User: An isoleucine on a helix lies at the heart of this site on CysQ, a 3'(2'),5'-bisphosphate nucleotidase from Cellvibrionales.

Target sequence: MVKGNNMDWKLMNSVLEIVSAAGESILQIYQSQDFDLRKKNDGTPLTCADLLAHQIILDGLKKLEPKTPILSEESKEIDSTVRAFWKRYWLVDPLDGTSEFLDRNGEFSVNVALIESHRPIMGVVHIPEKGTTYFGGSNAGAYKRDSLGQREITCRSVASVSKGNIPMVVMMSRRHGDTKAIELVERIKRLIGPCKVVNVGSSIKICMIAEGKADLYPRLSTTCEWDTAAAQAVLEAAGGAIFDKEMKVLGYNTKTDLKNPFFYAIGDTDFDWSRILL

Starting 93-residue minibinder: MKKRKFKEYNFEVNGKKVSLFVFFSEDNDKKPLGLPTNKEDDGTITVYAIVDDEKFNEKYGKDGQAVHSFDVPNESSVEEIIEIVKEKIKKLD

Predicted starting complex, target first:
């Protein structure tokens, strides 16, 4: 008997192809010879990459599921009273990591999530510059696809950290001056054991927890729902969780605005995070 | 899963600079490729164009944006696609 046959793998494979195509459109702009000239004039390479990826994703998703609404960062605002009736919709960030795109460090991603009943049940996070794709969904597991092939991924246990054998790995954005995150790292060192900080851009941080390369991501600054939904689906499928300071799992399209509370993403759900989180 | 290449072609239509973007499979860079479609598709592929003309984009672009999509026959060559897109832009303008 096939456990967890809730995933529509034909749909997932089509979404993977659409997201890959959007990623190739971003790479064309990213690698163009006139990128720096157009960037100086008006930021045109970022605008073109965002809009092209957005349109490719919308066209692809409309062909796959014509009646399913699409909410994208690049879309005109949709009235919260209209979207409040959506039970099933696509949530899209065509290009997450605009600073990383402009700085040309490759740490930008394409994000597509399927939301059902305020929860992300399917997610795809594609990193065009590396050709790496994370994907997963409810009762289907989480996967990483790259040049080495495709493999299932899971979060790691922090039991070895508690024993002092390996450091806890804390993901952070590339910004400086997050005093609360620094304070959290010092609490971990005092209460648990060795701690290493790794800085990466975009939703890649959450995916690194999903594949067992990191343990915690404290996001103590503003994000929008399209920044987290796809990676949350991957992380949850890998056994992890994302929650606010009241330990409430992040929900989607439950408010007038589309801003997330500050959150923590974790891999080991059996560990008592409430003892160390702020 | 098909890997794709995305190529850019530049031309002018009625004084407007147009950048046309077309997908190809990685192993056949001479035959344009579409995205996944519903079962009842009409035998077309979608291509994308950036039009450098604010007036055109305000009137015909989604939310006034510079990116436009066009459906072309799925057996079209690049040269045929360019001419189809030129004609579609001319008819709108």
């Amino acid at each position: 008997m096939v456990k967890g046959n809730n995933m529509d793998w034909k749909l997932m494979n089509s979404v993977l192809e659409i997201v890959s195509a959007a990623g190739e459109s971003i790479l064309q702009i990213y690698q163009s010879q006139d990128f720096d000239l157009r960037k100086k004039n008006d930021g045109t390479p970022l605008t073109c990459a965002d809009l092209l990826a957005h349109q490719i994703i919308l066209d692809g998703l409309k062909k796959l599921e014509p009646k399913t609404p699409i909410l994208s960062e690049e879309s005109k605002e949709i009235d919260s009273t209209v979207r409040a009736f959506w039970k099933r919709y696509w949530l899209v960030d065509p290009l997450d990591g605009t600073s990383e795109f402009l700085d040309r460090n490759g740490e930008f991603s394409v994000n597509v999530a399927l939301i059902e009943s305020h929860r992300p049940i399917m997610g795809v996070v594609h990193i065009p510059e590396k050709g790496t794709t994370y994907f997963g969904g409810s009762n289907a597991g989480a996967y990483k696809r790259d040049s080495l092939g495709q493999r299932e991924i899971t979060c790691r246990s922090v039991a070895s950290v508690s024993k002092g054998n390996i450091p806890m790995v804390v993901m952070m954005s590339r910004r400086h001056g997050d005093t609360k995150a620094i304070e959290l790292v010092e609490r971990i060192k005092r209460l648990i054991g060795p701690c290493k900080v790794v800085n990466v851009g975009s939703s890649i941080k959450i995916c690194m927890i999903a594949e067992g390369k990191a343990d915690l991501y404290p996001r103590l600054s503003t994000t929008c729902e399209w920044d987290t939904a796809a990676a949350q689906a991957v992380l949850e499928a890998a056994g992890g969780a994302i929650f606010d300071k009241e330990m409430k799992v992040l929900g989607y399209n439950t408010k007038t605005d589309l801003k997330n509370p500050f959150f923590y993403a974790i891999g080991d759900t059996d560990f008592d995070w409430s003892r160390i989180l702020l | 899963m098909k890997k794709r290449k995305f190529k850019e072609y530049n031309f002018e239509v009625n004084g407007k600079k147009v950048s046309l973007f077309v997908f190809f499979s990685e192993d056949n860079d001479k035959k344009p490729l579409g995205l996944p479609t519903n079962k009842e598709d009409d035998g077309t592929i979608t291509v994308y164009a950036i039009v450098d003309d604010e007036k055109f984009n305000e009137k015909y672009g989604k939310d006034g944006q510079a990116v436009h999509s066009f459906d072309v026959p799925n057996e079209s060559s690049v040269e045929e696609i360019i001419e189809i897109v030129k004609e579609k832009i001319k008819k709108l303008d």

Reply: That is the target's Ile56, which the binder meets with strands and a loop. All structures here, and all verdicts on binding, are computed rather than measured. Each design modifies the incumbent, the best so far. Swapped residues are the binder's; the partners they touch are the target's.

User: Strand residue Phe23 rests on Ala21 and Ile56. Can I order Phe23→Leu without losing binding?

Reply: Yes, predicted binding holds about steady. Leucine keeps Ala21 but loses Ile56, so a smaller hydrophobe seems tolerable. The incumbent stays.

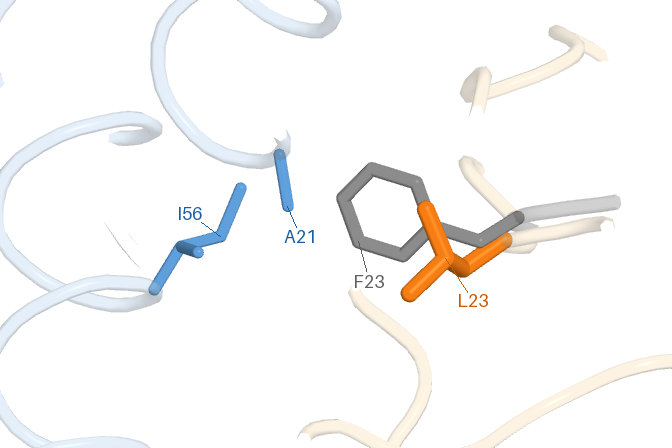
Phe23→Leu, with the old side chain gray, the new one orange, and target Ala21 and Ile56 blue. Dashes in these pictures mark polar contacts in a single prediction; the discussion ignores those that don't recur across predictions.

User: Arg4 forms a salt bridge with Glu17, Thr46 hydrogen-bonds to Lys63, and Asp63 touches Lys76. Do Arg4→Gln, Thr46→Tyr and Asp63→Leu leave binding intact?

Reply: No, they severely impair predicted binding. No reliable pose emerges. Losing charge pairing may contribute, but the swaps cannot be separated.

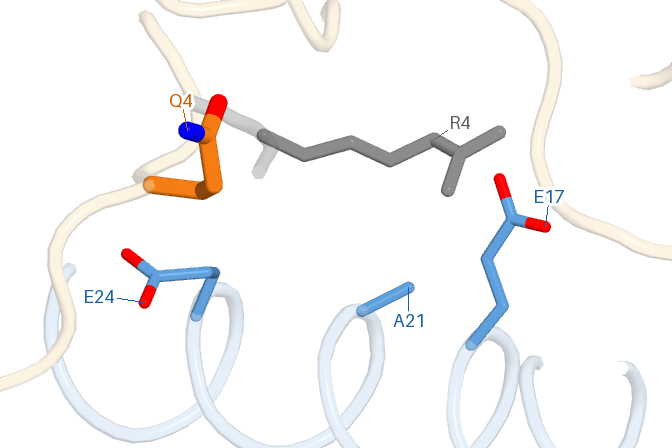
Arg4→Gln overlaid on the earlier pose, near target Glu17, Ala21 and Glu24.

User: Val67 contacts Leu51, Leu52 and Gln55. Is Val67→Thr, with Arg4→Leu at the salt bridge and Phe23→Leu over Ala21 and Ile56, a downgrade?

Reply: Yes, a large predicted downgrade, again with no dependable pose. Leu23 is tolerated alone, so suspicion falls on the removed charge or a hydroxyl facing leucines.

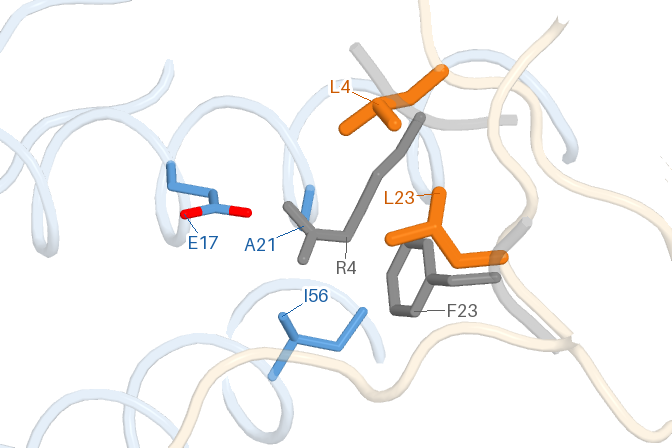
Arg4→Leu and Phe23→Leu overlaid on the earlier pose, by target Glu17, Ala21 and Ile56.

User: Phe21 covers Gln28, Ile29 and Leu52. In the loop, Leu35 touches Ile56, while Asn38 contacts Leu64 and hydrogen-bonds to Lys63's backbone. Do Phe21→Tyr, Leu35→Val and Asn38→Phe make a better or worse binder?

Reply: A worse one, as modelled. The pose shifts: Tyr21 meets Cys48 and Leu52, Val35 keeps Ile56, and Phe38 moves to Glu17 and Ile18. The lost hydrogen bond may contribute.

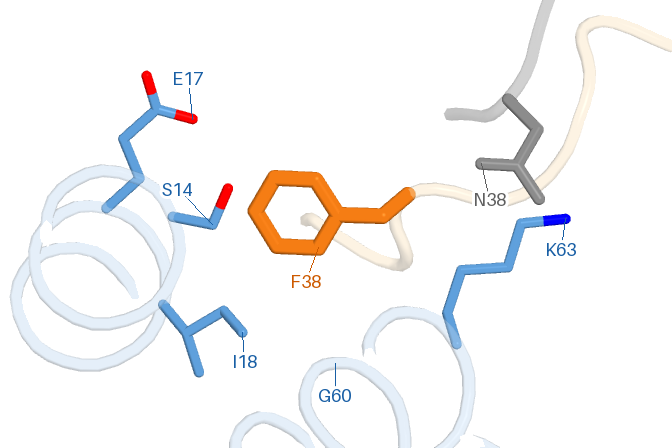
Asn38→Phe with the old binder overlaid on the new pose, near target Glu17, Ile18 and Lys63.

User: Does Leu35→Arg, at that Ile56 contact, improve or worsen binding?

Reply: It sharply worsens predicted binding. Arginine leaves Ile56 for Asp59 and lands near Lys63, whose positive charge probably repels it. Binder Thr46 also loses its bond to Lys63.

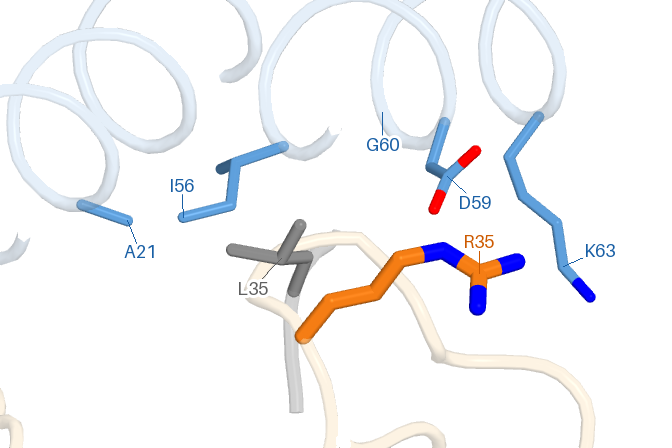
Leu35→Arg among target Ile56, Asp59 and Lys63.

User: Strand residue Phe6 spans Glu24, Ser25, Gln28, Leu52 and Ile56; Phe23 covers Ala21 and Ile56; Asp71 has no stable partner. Can I safely order Phe6→Leu, Phe23→Arg and Asp71→Glu?

Reply: No, binding is expected to drop. Leu6 keeps only Ser25 and Gln28, Arg23 keeps Ala21 and pairs with Glu24, and Glu71 grazes Lys63. Perhaps the new salt bridge cannot repay removing both rings from Ile56.

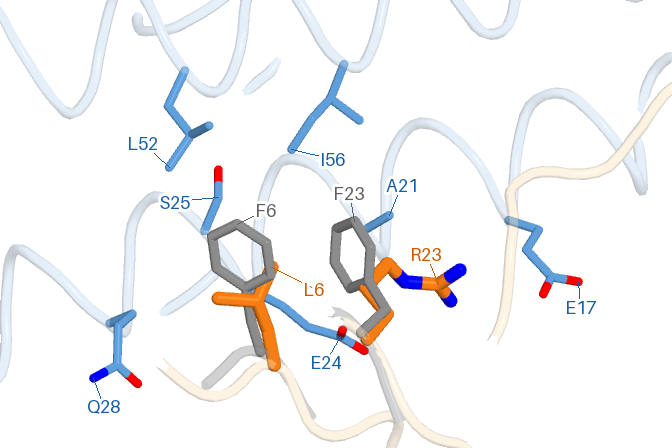
Phe6→Leu and Phe23→Arg facing target Ala21, Glu24, Gln28 and Ile56.

User: Asn38 holds Lys63's backbone and touches Leu64. Does Asn38→Tyr leave binding intact?

Reply: No, it impairs modelled binding. Tyrosine finds no lasting contact, suggesting the ring cannot replace the small amide's hydrogen bond.

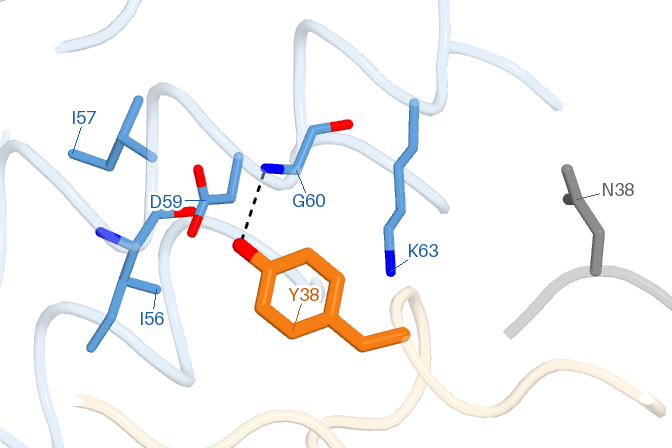
Asn38→Tyr with the old binder overlaid on the new pose, near target Asp59, Gly60 and Lys63.

User: Is Asn38→Val, a smaller replacement at the same contact, a downgrade?

Reply: Yes, a predicted downgrade. Valine touches Lys63 without the hydrogen bond, and binder Leu35 slips off Ile56. That bond is the likely common loss in the Phe, Tyr and Val variants.

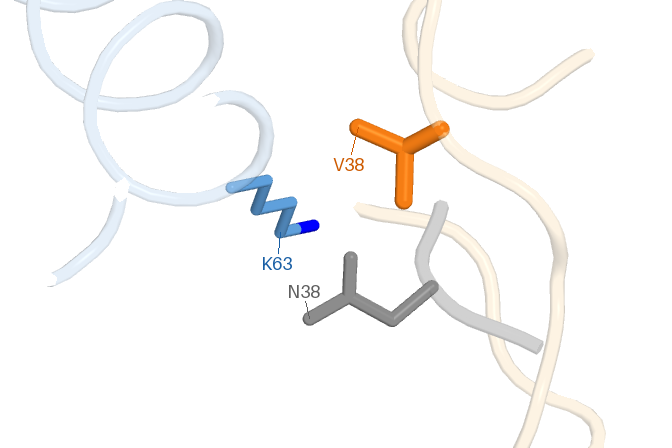
Asn38→Val with the old binder overlaid on the new pose, beside target Lys63.

User: Phe6 reaches from Glu24 across to Leu52 and Ile56. Does Phe6→Arg make a better or worse binder?

Reply: A much worse one, by prediction. The binder docks differently, with arginine just brushing Ile29, Ser32 and Pro45. A charge probably suits the original, partly hydrophobic patch poorly.

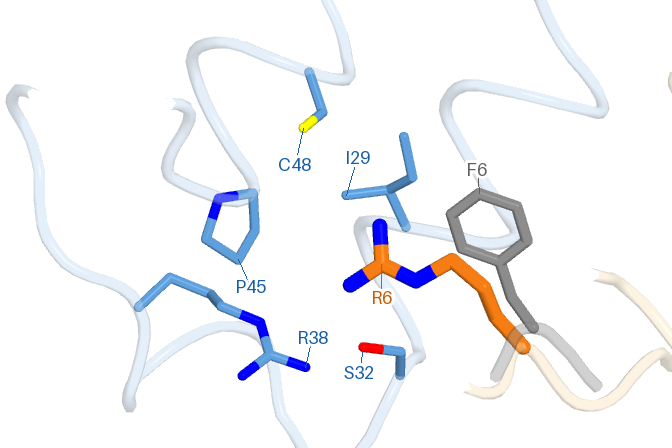
Phe6→Arg with the old binder overlaid on the new pose, near target Ile29, Ser32 and Pro45.

User: Loop residue Pro36 lies against Glu17 and Ile18. Does Pro36→Val improve or worsen binding?

Reply: It worsens computed binding. Valine retains only Glu17, and binder Asn38 leaves Leu64. Proline's rigidity may help shape this loop.

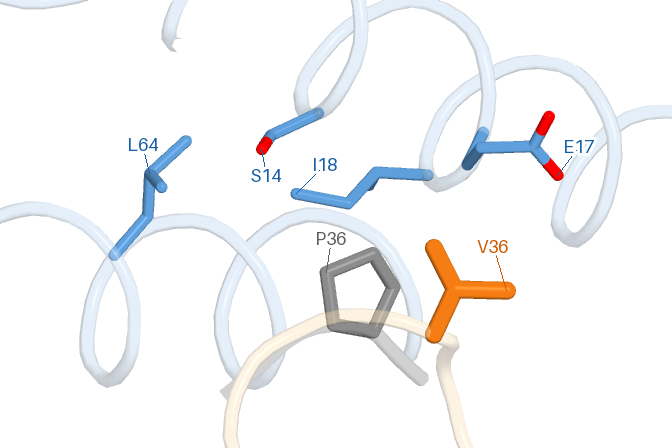
Pro36→Val near target Glu17, Ile18 and Leu64.

User: Leu35 sits against Ile56. Can I order Leu35→Gln without losing binding?

Reply: Yes, binding is predicted to improve, and this becomes the incumbent. Glutamine hydrogen-bonds to Ile56's backbone and touches Asp59, while binder Thr37 gains Ile18 and Gly60. Binder Thr46 loses its Lys63 bond, as with Arg35, so the difference is probably a neutral amide that bonds without repelling Lys63.

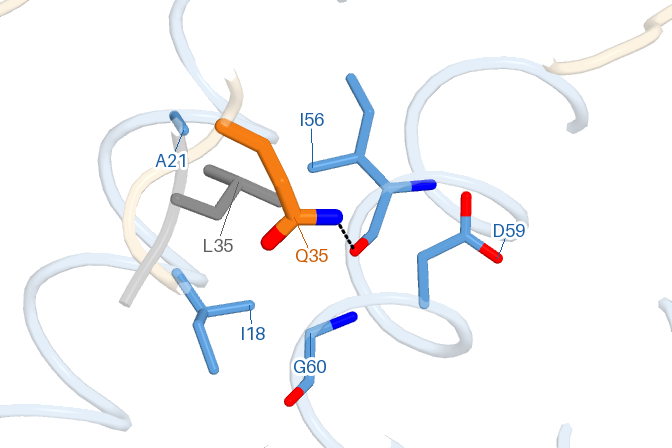
Leu35→Gln beside target Ile56, Asp59 and Gly60.

User: Gln35 now holds Ile56's backbone; Thr37 touches Ile18, Gly60 and Lys63; Asp63 touches Lys76. Do Gln35→Phe, Thr37→Ile and Asp63→Gln leave binding intact?

Reply: No, predicted binding falls steeply. Phe35 moves to Ile18 and Ala21, Ile37 disengages, and binder Asp42 loses a salt bridge with Lys63. Gln63 bonds to Lys76's backbone, apparently too little compensation for the loop's losses.

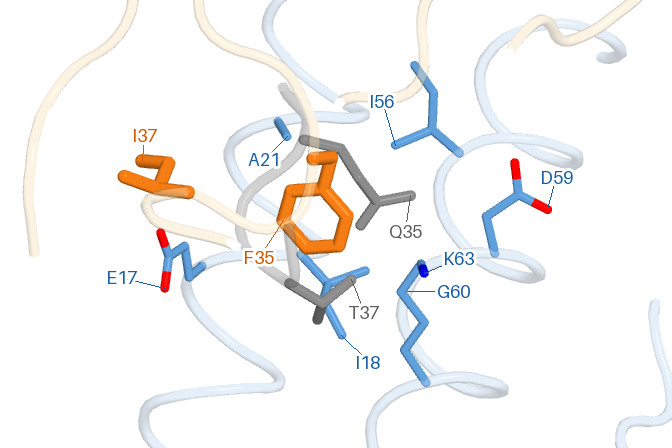
Gln35→Phe and Thr37→Ile near target Ile18, Ala21, Ile56 and Lys63.

User: Phe6 still spans Glu24, Ser25, Gln28, Leu52 and Ile56. Glu8 touches Gln28 and pairs with Arg38, and Ala66 grazes Leu51. Is the Phe6→Met, Glu8→Gln, Ala66→Pro design a downgrade?

Reply: No, a predicted upgrade and the new incumbent. Met6 keeps Glu24, Ser25 and Gln28, Gln8 keeps only Gln28, and Pro66 settles against Cys48 and Leu51. Proline's added hydrophobic contact may help, though no swap can be credited individually.

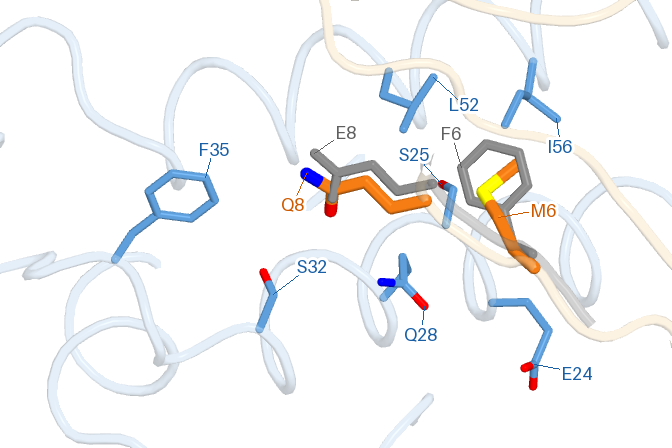
Phe6→Met and Glu8→Gln near target Glu24, Ser25 and Gln28.

User: Lys2 has no steady partner, Met6 lies on Glu24, Ser25 and Gln28, and Ser69 brushes Asp59. Do Lys2→Arg, Met6→His and Ser69→Lys make a better or worse binder?

Reply: A far worse one, as computed. Arg2 pairs with Glu17, Lys69 pairs with Asp59, and His6 bonds to Ser25 but loses Gln28. These mostly favorable-looking contacts do not explain the fall.

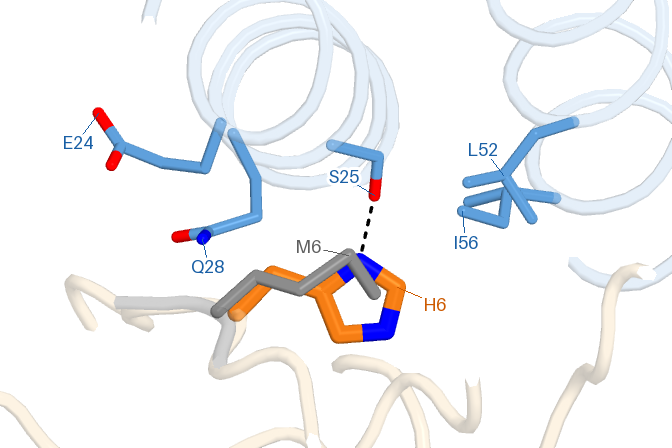
Met6→His facing target Glu24, Ser25 and Gln28.

User: Lys7 grazes Gln28, Pro36 now touches Glu17 and Ala21, and Asp63 meets Lys76. Do Lys7→Arg, Pro36→Lys and Asp63→Ile improve or worsen binding?

Reply: They greatly worsen predicted binding. Arg7 still grazes Gln28, but Lys36 and Ile63 lose their partners, and binder Gln35 and Thr37 shed contacts. As with Val36, removing proline may unsettle the loop.

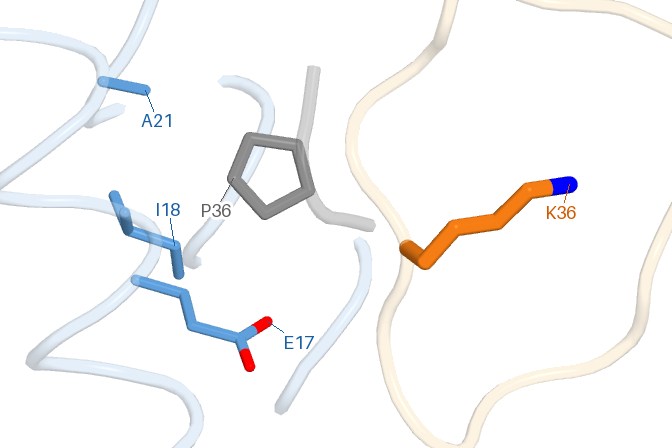
Pro36→Lys near target Glu17, Ile18 and Ala21.

User: Met6 covers Glu24, Ser25 and Gln28, Gln35 bonds to Ile56, and Asp63 touches Lys76. Can I safely order Met6→Gln, Gln35→Arg and Asp63→Trp?

Reply: No, binding is expected to drop heavily, and no trustworthy pose appears. Arg35, harmful alone earlier, is a plausible contributor.

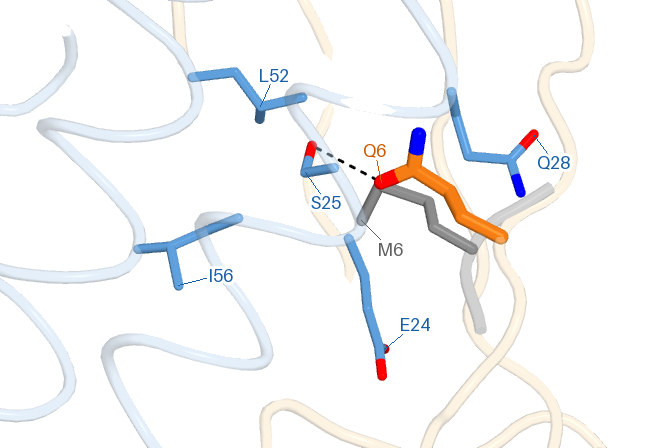
Met6→Gln overlaid on the earlier pose, near target Glu24, Ser25 and Gln28.

User: Which design is best overall?

Reply: The one carrying Leu35→Gln, Phe6→Met, Glu8→Gln and Ala66→Pro. It is predicted to bind far better than the start, with a confidently modelled interface.

Final sequence: MKKRKMKQYNFEVNGKKVSLFVFFSEDNDKKPLGQPTNKEDDGTITVYAIVDDEKFNEKYGKDGQPVHSFDVPNESSVEEIIEIVKEKIKKLD

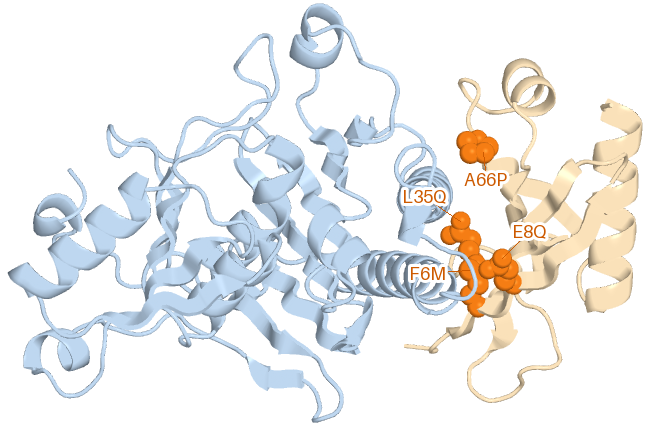
The final complex, with the target pale blue, the binder pale orange and changed side chains as orange spheres.

User: What does this target want from a binder?

Reply: The predictions favor hydrophobic cover over the target's Ala21, Cys48, Leu51, Leu52 and Ile56, supplied by binder Phe21, Phe23, Tyr48, Ile50, Pro66 and Val67, with Tyr48 also hydrogen-bonding to Asp59. Binder position 23 tolerates leucine, and position 6 does best with nonpolar methionine or phenylalanine. In the binder's loop, they favor neutral, hydrogen-bonding Gln35, rigid Pro36 and small, polar Asn38.

They disfavor arginine at binder positions 6 and 35, hydrophobic or aromatic replacements at 38, and losing Pro36. Designs replacing binder Arg4, Thr37 or Asp63 also fare badly, though always alongside other swaps. Extra salt bridges are no guarantee of better predicted binding.